Designing a minibinder against uroporphyrin-III methyltransferase

The target is a protein annotated as uroporphyrin-III methyltransferase, and this sequence may represent just one domain of it: MAIRIRVKRIYEPPSPQDGFRILVDRLWPRGMCKEKAKVDLWLRDMAPSNELRKWYGHDPDKWTEFKKKYLGEIGEKKEEFELLRKKARQGTVTFLFSSKEEKLNNAAALKEFVERGRGDSPSARAARLSSPKSQVEG

The site is a mostly helical surface, where the hydrophobic W55, L71, F81 and F113 lie among charged residues such as E51, K69, K78, E82, R85 and R116.

The starting binder is a 71-residue miniprotein: QQIDEANVDYGSPAGQALVNRKSAGMMPRLKAKAIKLLRKNGIDTSKMDDVDIILAYLELWIELREAARRQ

Predicted starting complex, target first:
């Protein structure tokens, strides 16, 4: 099943097309009332750590390294990733972020990782084809 | 060498180096753990990049937990 994640700045108006709205920042957005934000889940533990966020500072020269460091943090957050995958299987998910950097941000990185890990990925296909027990199974 | 991470200025050169060192130590350990679990479950990682390895690890871990819950 293909997973498709939308990414949207939290200060843009909510839309029914957003589906399940997940805030993926560690800090609550400045000036945003929780009632107006319409955040269904604040998954702060999947946001970059404070030390990584401050290290990155949205420096475009650090983008590739930021993604690698962030992936390392995500790999240690199995239960949070499980929750995220569960929500994404249930319907449309939109990752919300507050940064003025609309392209090179944590939500965009997380979308890339989640969509690359879908069941059609080479890793998932390789797993099914290489399993000894799958040889006898239809 | 213990450093009090709560008081580190991560924008400073020292803070930048701390983050770099922590990541350089953590990523190989995570990758090794991921490869071990994948191989134990019959999955060949020799043609996967680091992103695929870590994501396959997370997906396998979820699948194993779901299977255990159905027991």
């Amino acid at each position: 099943m293909a997973i498709r994640i939308r990414v949207k700045r939290i200060y843009e108006p909510p839309s029914p097309q957003d589906g399940f709205r997940i805030l993926v920042d560690r800090l609550w957005p400045r000036g945003m009332c929780k009632e107006k934000a319409k955040v269904d889940l604040w998954l702060r533990d999947m946001a970059p750590s404070n030390e990584l966020r401050k290290w990155y500072g949205h420096d475009p020269d650090k983008w590739t390294e930021f993604k690698k460091k962030y992936l390392g943090e995500i790999g240690e957050k199995k239960e949070e990733f499980e929750l995220l995958r569960k929500k994404a299987r249930q319907g449309t998910v939109t990752f919300l972020f507050s940064s003025k950097e609309e392209k090179l941000n944590n939500a965009a990185a997380l979308k890339e990782f989640v969509e690359r890990g879908r069941g059609d990925s080479p890793s998932a296909r390789a797993a099914r084809l290489s399993s000894p027990k799958s040889q006898v199974e239809g | 060498q213990q450093i009090d991470e709560a008081n580190v200025d991560y924008g400073s050169p020292a803070g930048q180096a701390l983050v770099n060192r922590k990541s350089a130590g953590m990523m190989p350990r995570l990758k090794a753990k991921a490869i071990k679990l994948l191989r134990k479950n019959g999955i060949d990682t020799s043609k996967m990049d680091d992103v695929d390895i870590i994501l396959a690890y997370l997906e396998l871990w979820i699948e194993l937990r779901e299977a255990a819950r159905r027991q």

It meets the target mainly through its second and third helices. All structures and outcomes here come from computation, with nothing measured in an assay. Each trial modifies the current lead, initially this starting design, and is compared with it. Swapped residues always belong to the binder, and the residues they touch belong to the target.

Trial 1 is M27->E + W61->H. M27, in helix 2, grazes K68, L71 and G72, while W61, in helix 3, lies against K78, E79 and E82. The variant ranks worse. The pose shifts, E27 finds no stable partner, and H61 reaches only K78. The smaller ring probably covers too little of those long side chains, though the glutamate may share the blame.

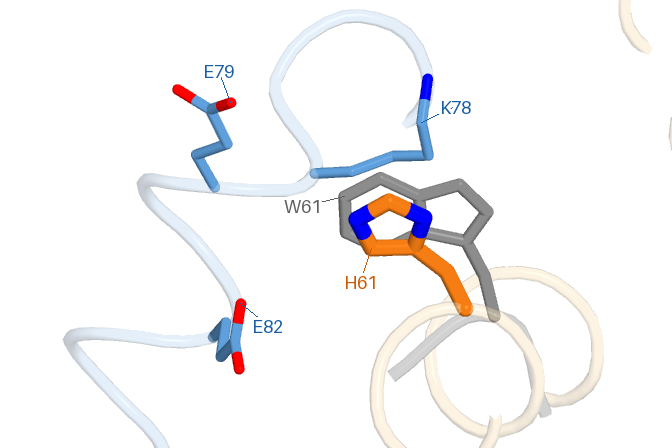
W61->H beside the target's K78, E79 and E82, with the old side chain in gray, the new one in orange and target residues in blue. Each close-up shows one of several predicted models, with close polar atoms joined by dashes; a bond that most other predictions lack is treated as absent in the text.

Trial 2 pairs I43->V + E59->M. The loop residue I43 brushes A127, and E59 in helix 3 makes only glancing contacts around R85 and G117. The ranking is essentially unchanged. V43 skims S123 and M59 settles against R85 and G117, but this extra packing brings no evident benefit.

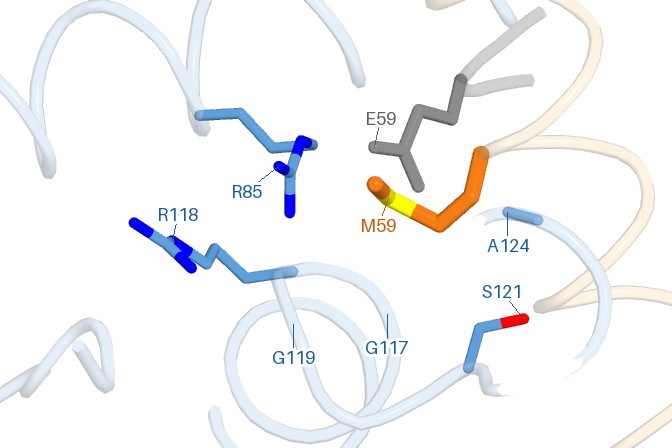
E59->M near the target's R85, G117, R118 and G119.

Trial 3 makes two swaps in helix 3, I54->V + L58->F. I54 rests on L71, and L58 on G75, K78 and F81. The pair is predicted to be tolerated, without a gain. V54 keeps L71, while F58 adds L71 and I74 to the leucine's partners. The pose shifts, perhaps to make room for the ring.

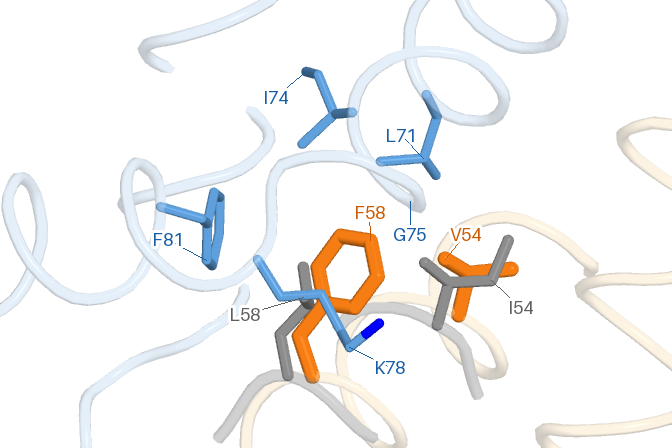
I54->V + L58->F among the target's L71, I74, G75, K78 and F81.

Trial 4 is D52->H + L58->P. D52, in helix 3, forms a salt bridge with R116, and L58 sits against G75, K78 and F81. The combination is predicted to be severely damaging. The model cannot place the binder with confidence, so there are no new contacts to read. Proline is the natural suspect, since it lacks the backbone NH needed in mid-helix, but the salt bridge is removed too.

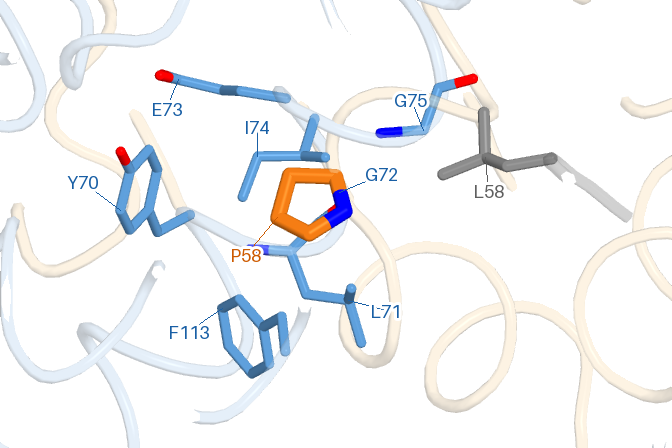
L58->P, laid onto the earlier design's pose, near the target's L71, I74, G75 and F113.

Trial 5 tests W61->M alone, replacing the ring that spans K78, E79 and E82. It scores far below the current lead. Methionine retains only K78, as histidine did. A broad, flat indole can cover the aliphatic stems of several charged residues, and neither smaller replacement seems able to do that.

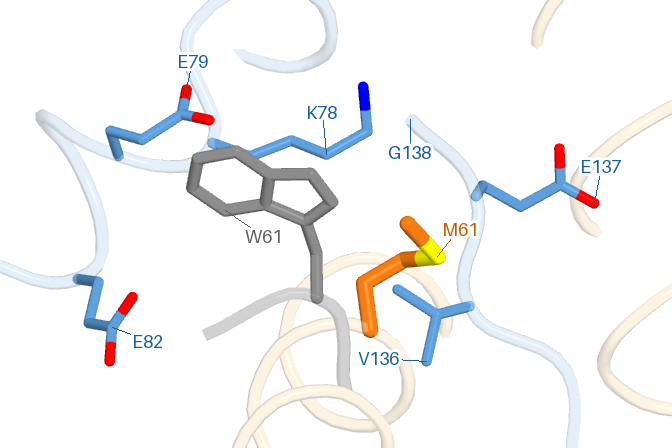
W61->M beside the target's K78, E79 and E82.

Trial 6 takes I54->V by itself, at the helix 3 contact with L71. It outperforms the starting design in silico and becomes the current lead. Valine still touches L71, and the binder's M27 and M48 now pack against L71 and L129, respectively. Removing a methylene may let the surfaces settle together, and F58 may have offset that benefit in trial 3.

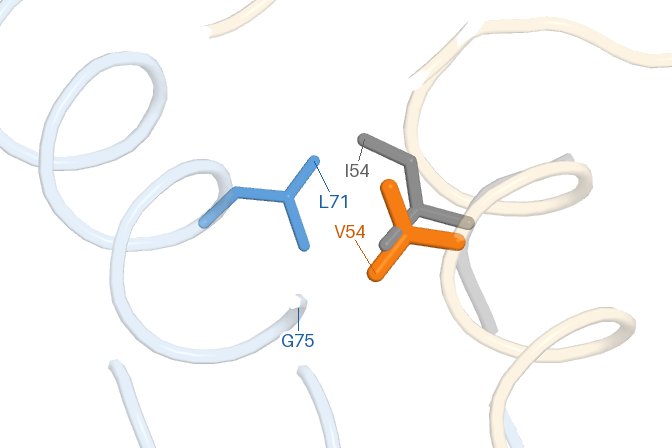
I54->V next to the target's L71 and G75.

Trial 7 combines P28->A + L55->F. P28, in helix 2, has no lasting target contact, whereas L55, in helix 3, touches F81, F113, R116, G117 and R125. The pair is predicted to strengthen binding greatly, and both swaps join V54 in the current lead. A28 stays clear of the target. F55 lies against L71, F113 and R116, and the binder's D50 gains a salt bridge with K68. The aromatic ring plausibly fills this hydrophobic patch better, while alanine may steady helix 2. Their contributions cannot be separated.

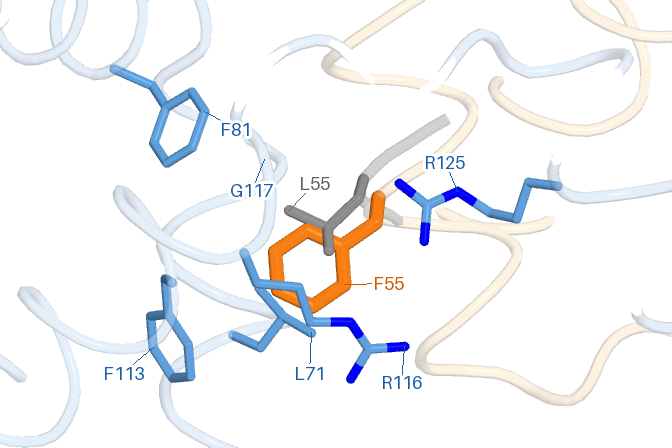
L55->F among the target's L71, F81, F113 and R116.

Trial 8 is E59->D. In the current lead, E59 forms a salt bridge with R85 and rests on G117. The variant scores level with the lead. In a shifted pose, aspartate keeps the bridge and loses G117, suggesting that the extra reach of glutamate matters little.

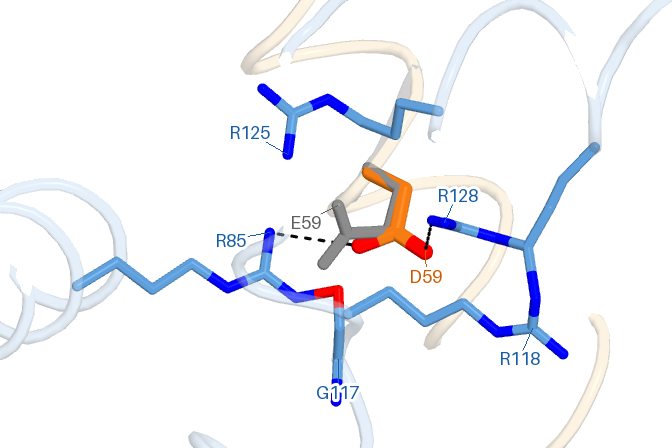
E59->D near the target's R85 and G117, with the old binder laid onto the new pose.

Trial 9 makes D44->N at a loop position that only brushes A126. The ranking barely moves. Asparagine has no persistent partner, and a charge this peripheral probably contributes little.

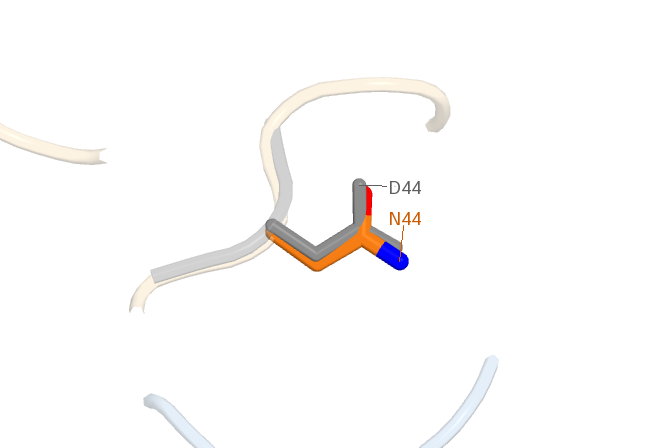
D44->N, with the old binder laid onto the new pose and no target residue close enough to draw.

Trial 10 is D52->W, replacing an aspartate that pairs with R116 and touches L129. The swap is predicted to be tolerated. Tryptophan merely grazes R116, while the binder's K22 gains a salt bridge with E51. The bridge from position 52 thus looks dispensable in this background, which points further toward proline as the problem in trial 4.

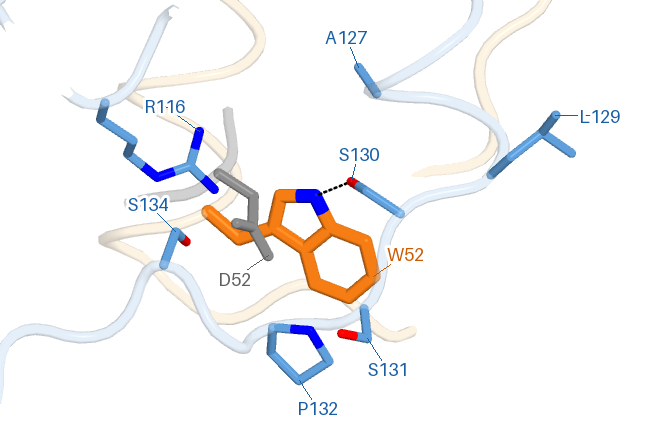
D52->W near the target's R116, L129 and S130.

Trial 11 joins V51->K + V54->I, changing two helix 3 valines that both rest on L71. The variant underperforms in silico. The binder adopts a different pose, with K51 faintly touching D45 and E80, and I54 skimming L41, W42 and L43. A lysine is likely a poor fit against a hydrophobic patch bordered by the target's K68 and R116, although the isoleucine could also contribute.

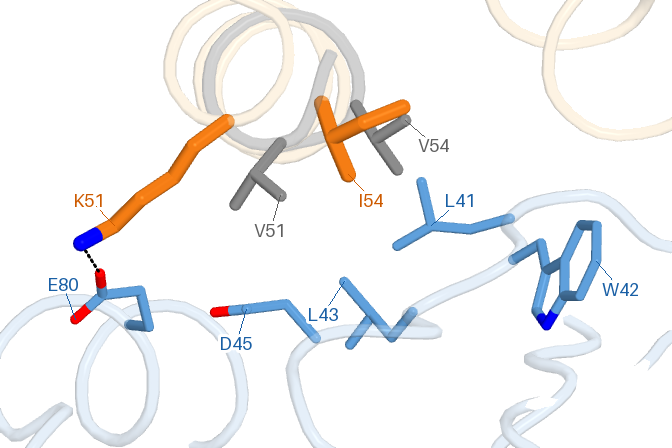
V51->K + V54->I near the target's L41, W42, L43, D45 and E80, with the old binder laid onto the new pose.

Trial 12 is Y10->W + E59->L. The loop residue Y10 lies on E51 and K54, while E59 engages R85 and G117. There is no appreciable change in rank. The pose shifts, W10 keeps both partners, and L59 packs against R85 without a salt bridge. Apparently either ring serves at position 10, and position 59 needs no charge.

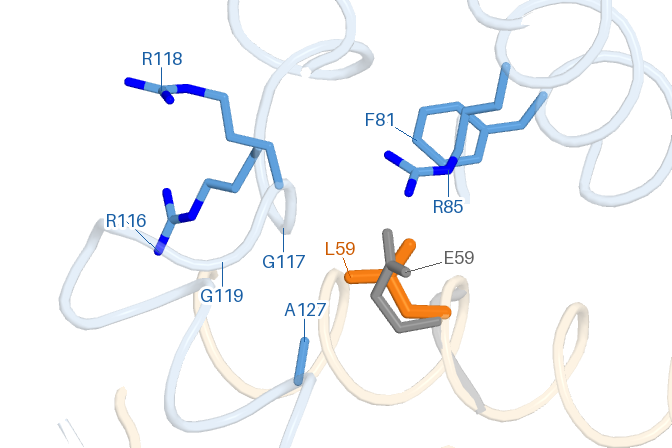
E59->L near the target's F81, R85 and G117.

Trial 13 tries V19->E in helix 2, where valine touches E51, W55 and K69. The effect is predicted to be neutral. In a shifted pose, glutamate keeps W55 and forms a salt bridge with K69, but also approaches the negative E73. Attraction and repulsion may roughly cancel.

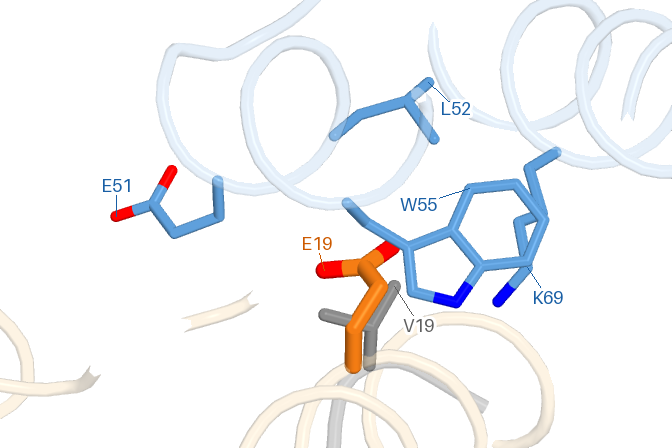
V19->E among the target's E51, W55 and K69.

Trial 14 applies V54->I alone, restoring the original side chain against L71. It ranks about the same as the current lead, and isoleucine keeps that contact. Valine's earlier advantage seems to fade once A28 and F55 are present, for reasons the contacts do not reveal. This also makes the lysine the likelier cause of the setback in trial 11.

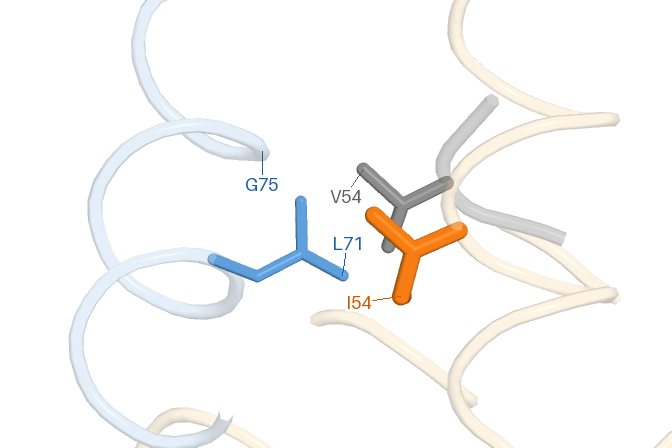
V54->I next to the target's L71 and G75.

Trial 15 is I43->V + E63->L. The loop's I43 now rests on P122, which E63 in helix 3 just brushes. The pair scores on a par with the lead. The pose shifts, bringing V43 to A126 and L63 to A127. This edge of the site seems to accept different packing arrangements without favoring one.

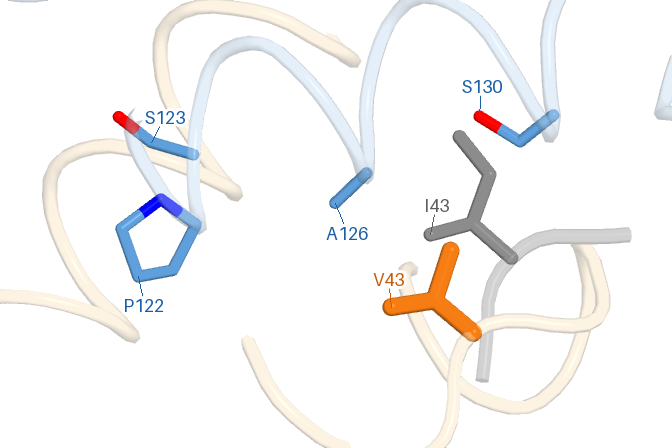
I43->V near the target's P122, S123 and A126.

Trial 16 introduces K47->P, where the lysine lightly touches S130. The swap is predicted to be tolerated, with no advantage. Proline makes no stable target contact, and a loop can presumably accommodate its constrained backbone more easily than the middle of a helix can.

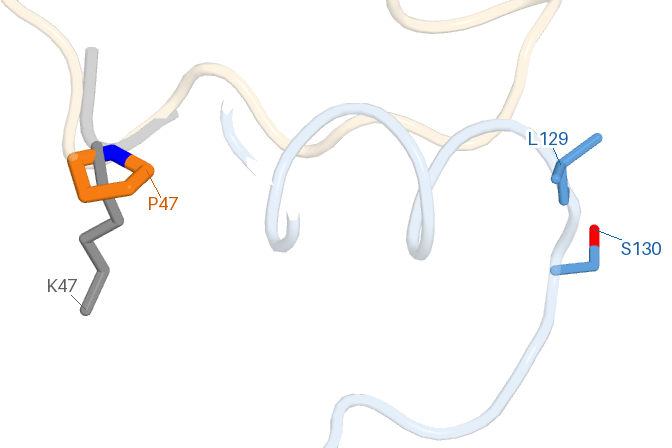
K47->P near the target's L129 and S130.

Trial 17 pairs N20->L + L60->I. N20, in helix 2, hydrogen-bonds to K69, and L60, in helix 3, grazes P122. Together they are predicted to weaken binding. L20 packs against W55 but cannot make the hydrogen bond, and I60 has no steady partner. The lost polar contact is a plausible cause, though a beta-branched residue may also suit helix 3 less well.

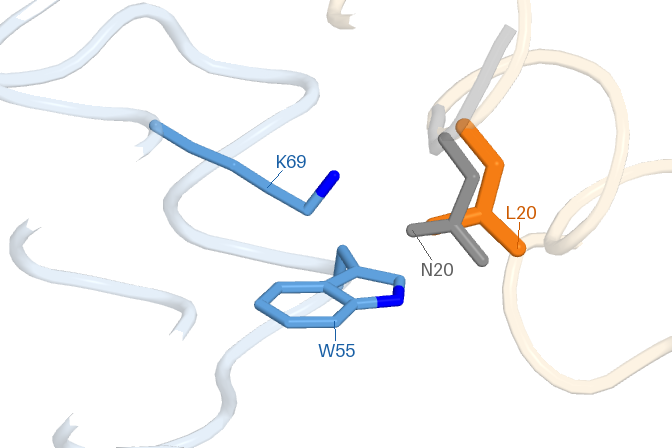
N20->L beside the target's W55 and K69.

Trial 18 is L58->K + R65->K, both in helix 3. L58 lies against K78 and F81, and R65 forms a salt bridge with E82. The variant ranks far worse, and no reliable pose emerges. Lysine at 65 preserves the charge, so suspicion falls mainly on position 58, where a positive group would sit against F81 and beside K78. Neither swap is tested alone, however.

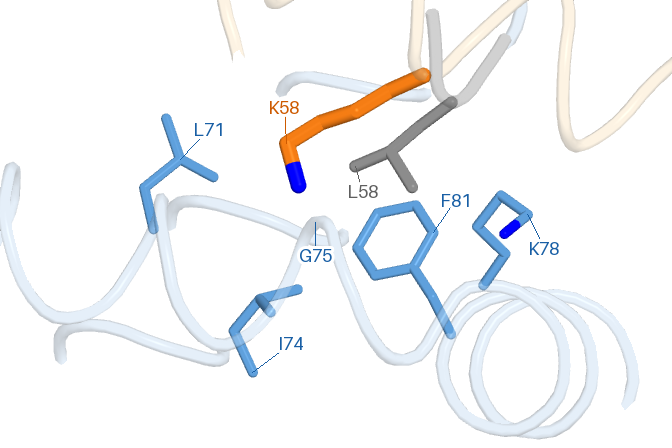
L58->K, laid onto the earlier design's pose, near the target's L71, I74, K78 and F81.

Trial 19 combines V19->T + F55->S. V19 touches E51, W55 and K69, while F55 covers L71, F113 and R116. The variant scores below the current lead. T19 retains W55 and K69, S55 reaches only F113, and the binder's D50 loses its bridge to K68. Since position 19 accepted glutamate, the likelier cause is the small, polar serine leaving the hydrophobic patch uncovered.

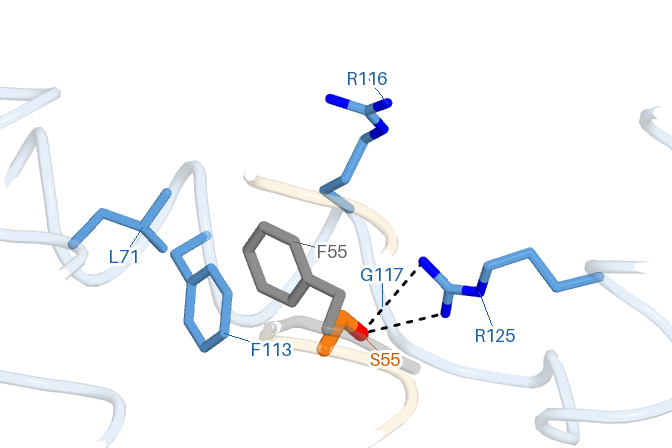
F55->S among the target's L71, F113 and R116.

The best design overall comes from trial 7 and carries P28->A + I54->V + L55->F. It ranks far better than the start, and its predicted interface is confident. Its sequence is: QQIDEANVDYGSPAGQALVNRKSAGMMARLKAKAIKLLRKNGIDTSKMDDVDIVFAYLELWIELREAARRQ

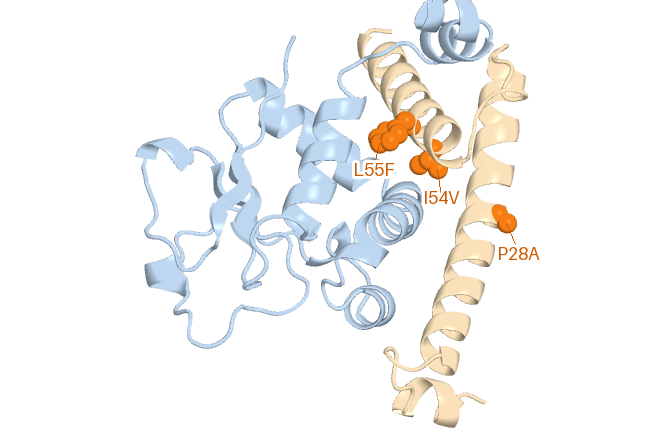
The final complex, with the target in pale blue, the binder in pale orange and the side chains that differ from the start as orange spheres.

Against this target, the predictions favor a hydrophobic stripe along the binder's third helix. That means valine at 51 and valine or isoleucine at 54 against L71, phenylalanine at 55 over L71, F113 and R116, and leucine at 58 against K78 and F81. Tryptophan at 61, spanning K78, E79 and E82, has the clearest support from a single swap. In helix 2, they favor alanine at 28, with the caveat that it arrived together with F55, and more tentatively a hydrogen-bonding residue at 20 facing K69.

Salt bridges line the stripe, including those from the binder's D50 to K68 and R65 to E82, but the ones from positions 52 and 59 appear replaceable. Binder positions 10, 19, 43, 44, 47 and 63 also accept changes without clear gain. What the predictions disfavor is a smaller side chain at 61 and, judging from paired swaps, lysine at 51 or 58, a small polar residue at 55, and proline within the third helix.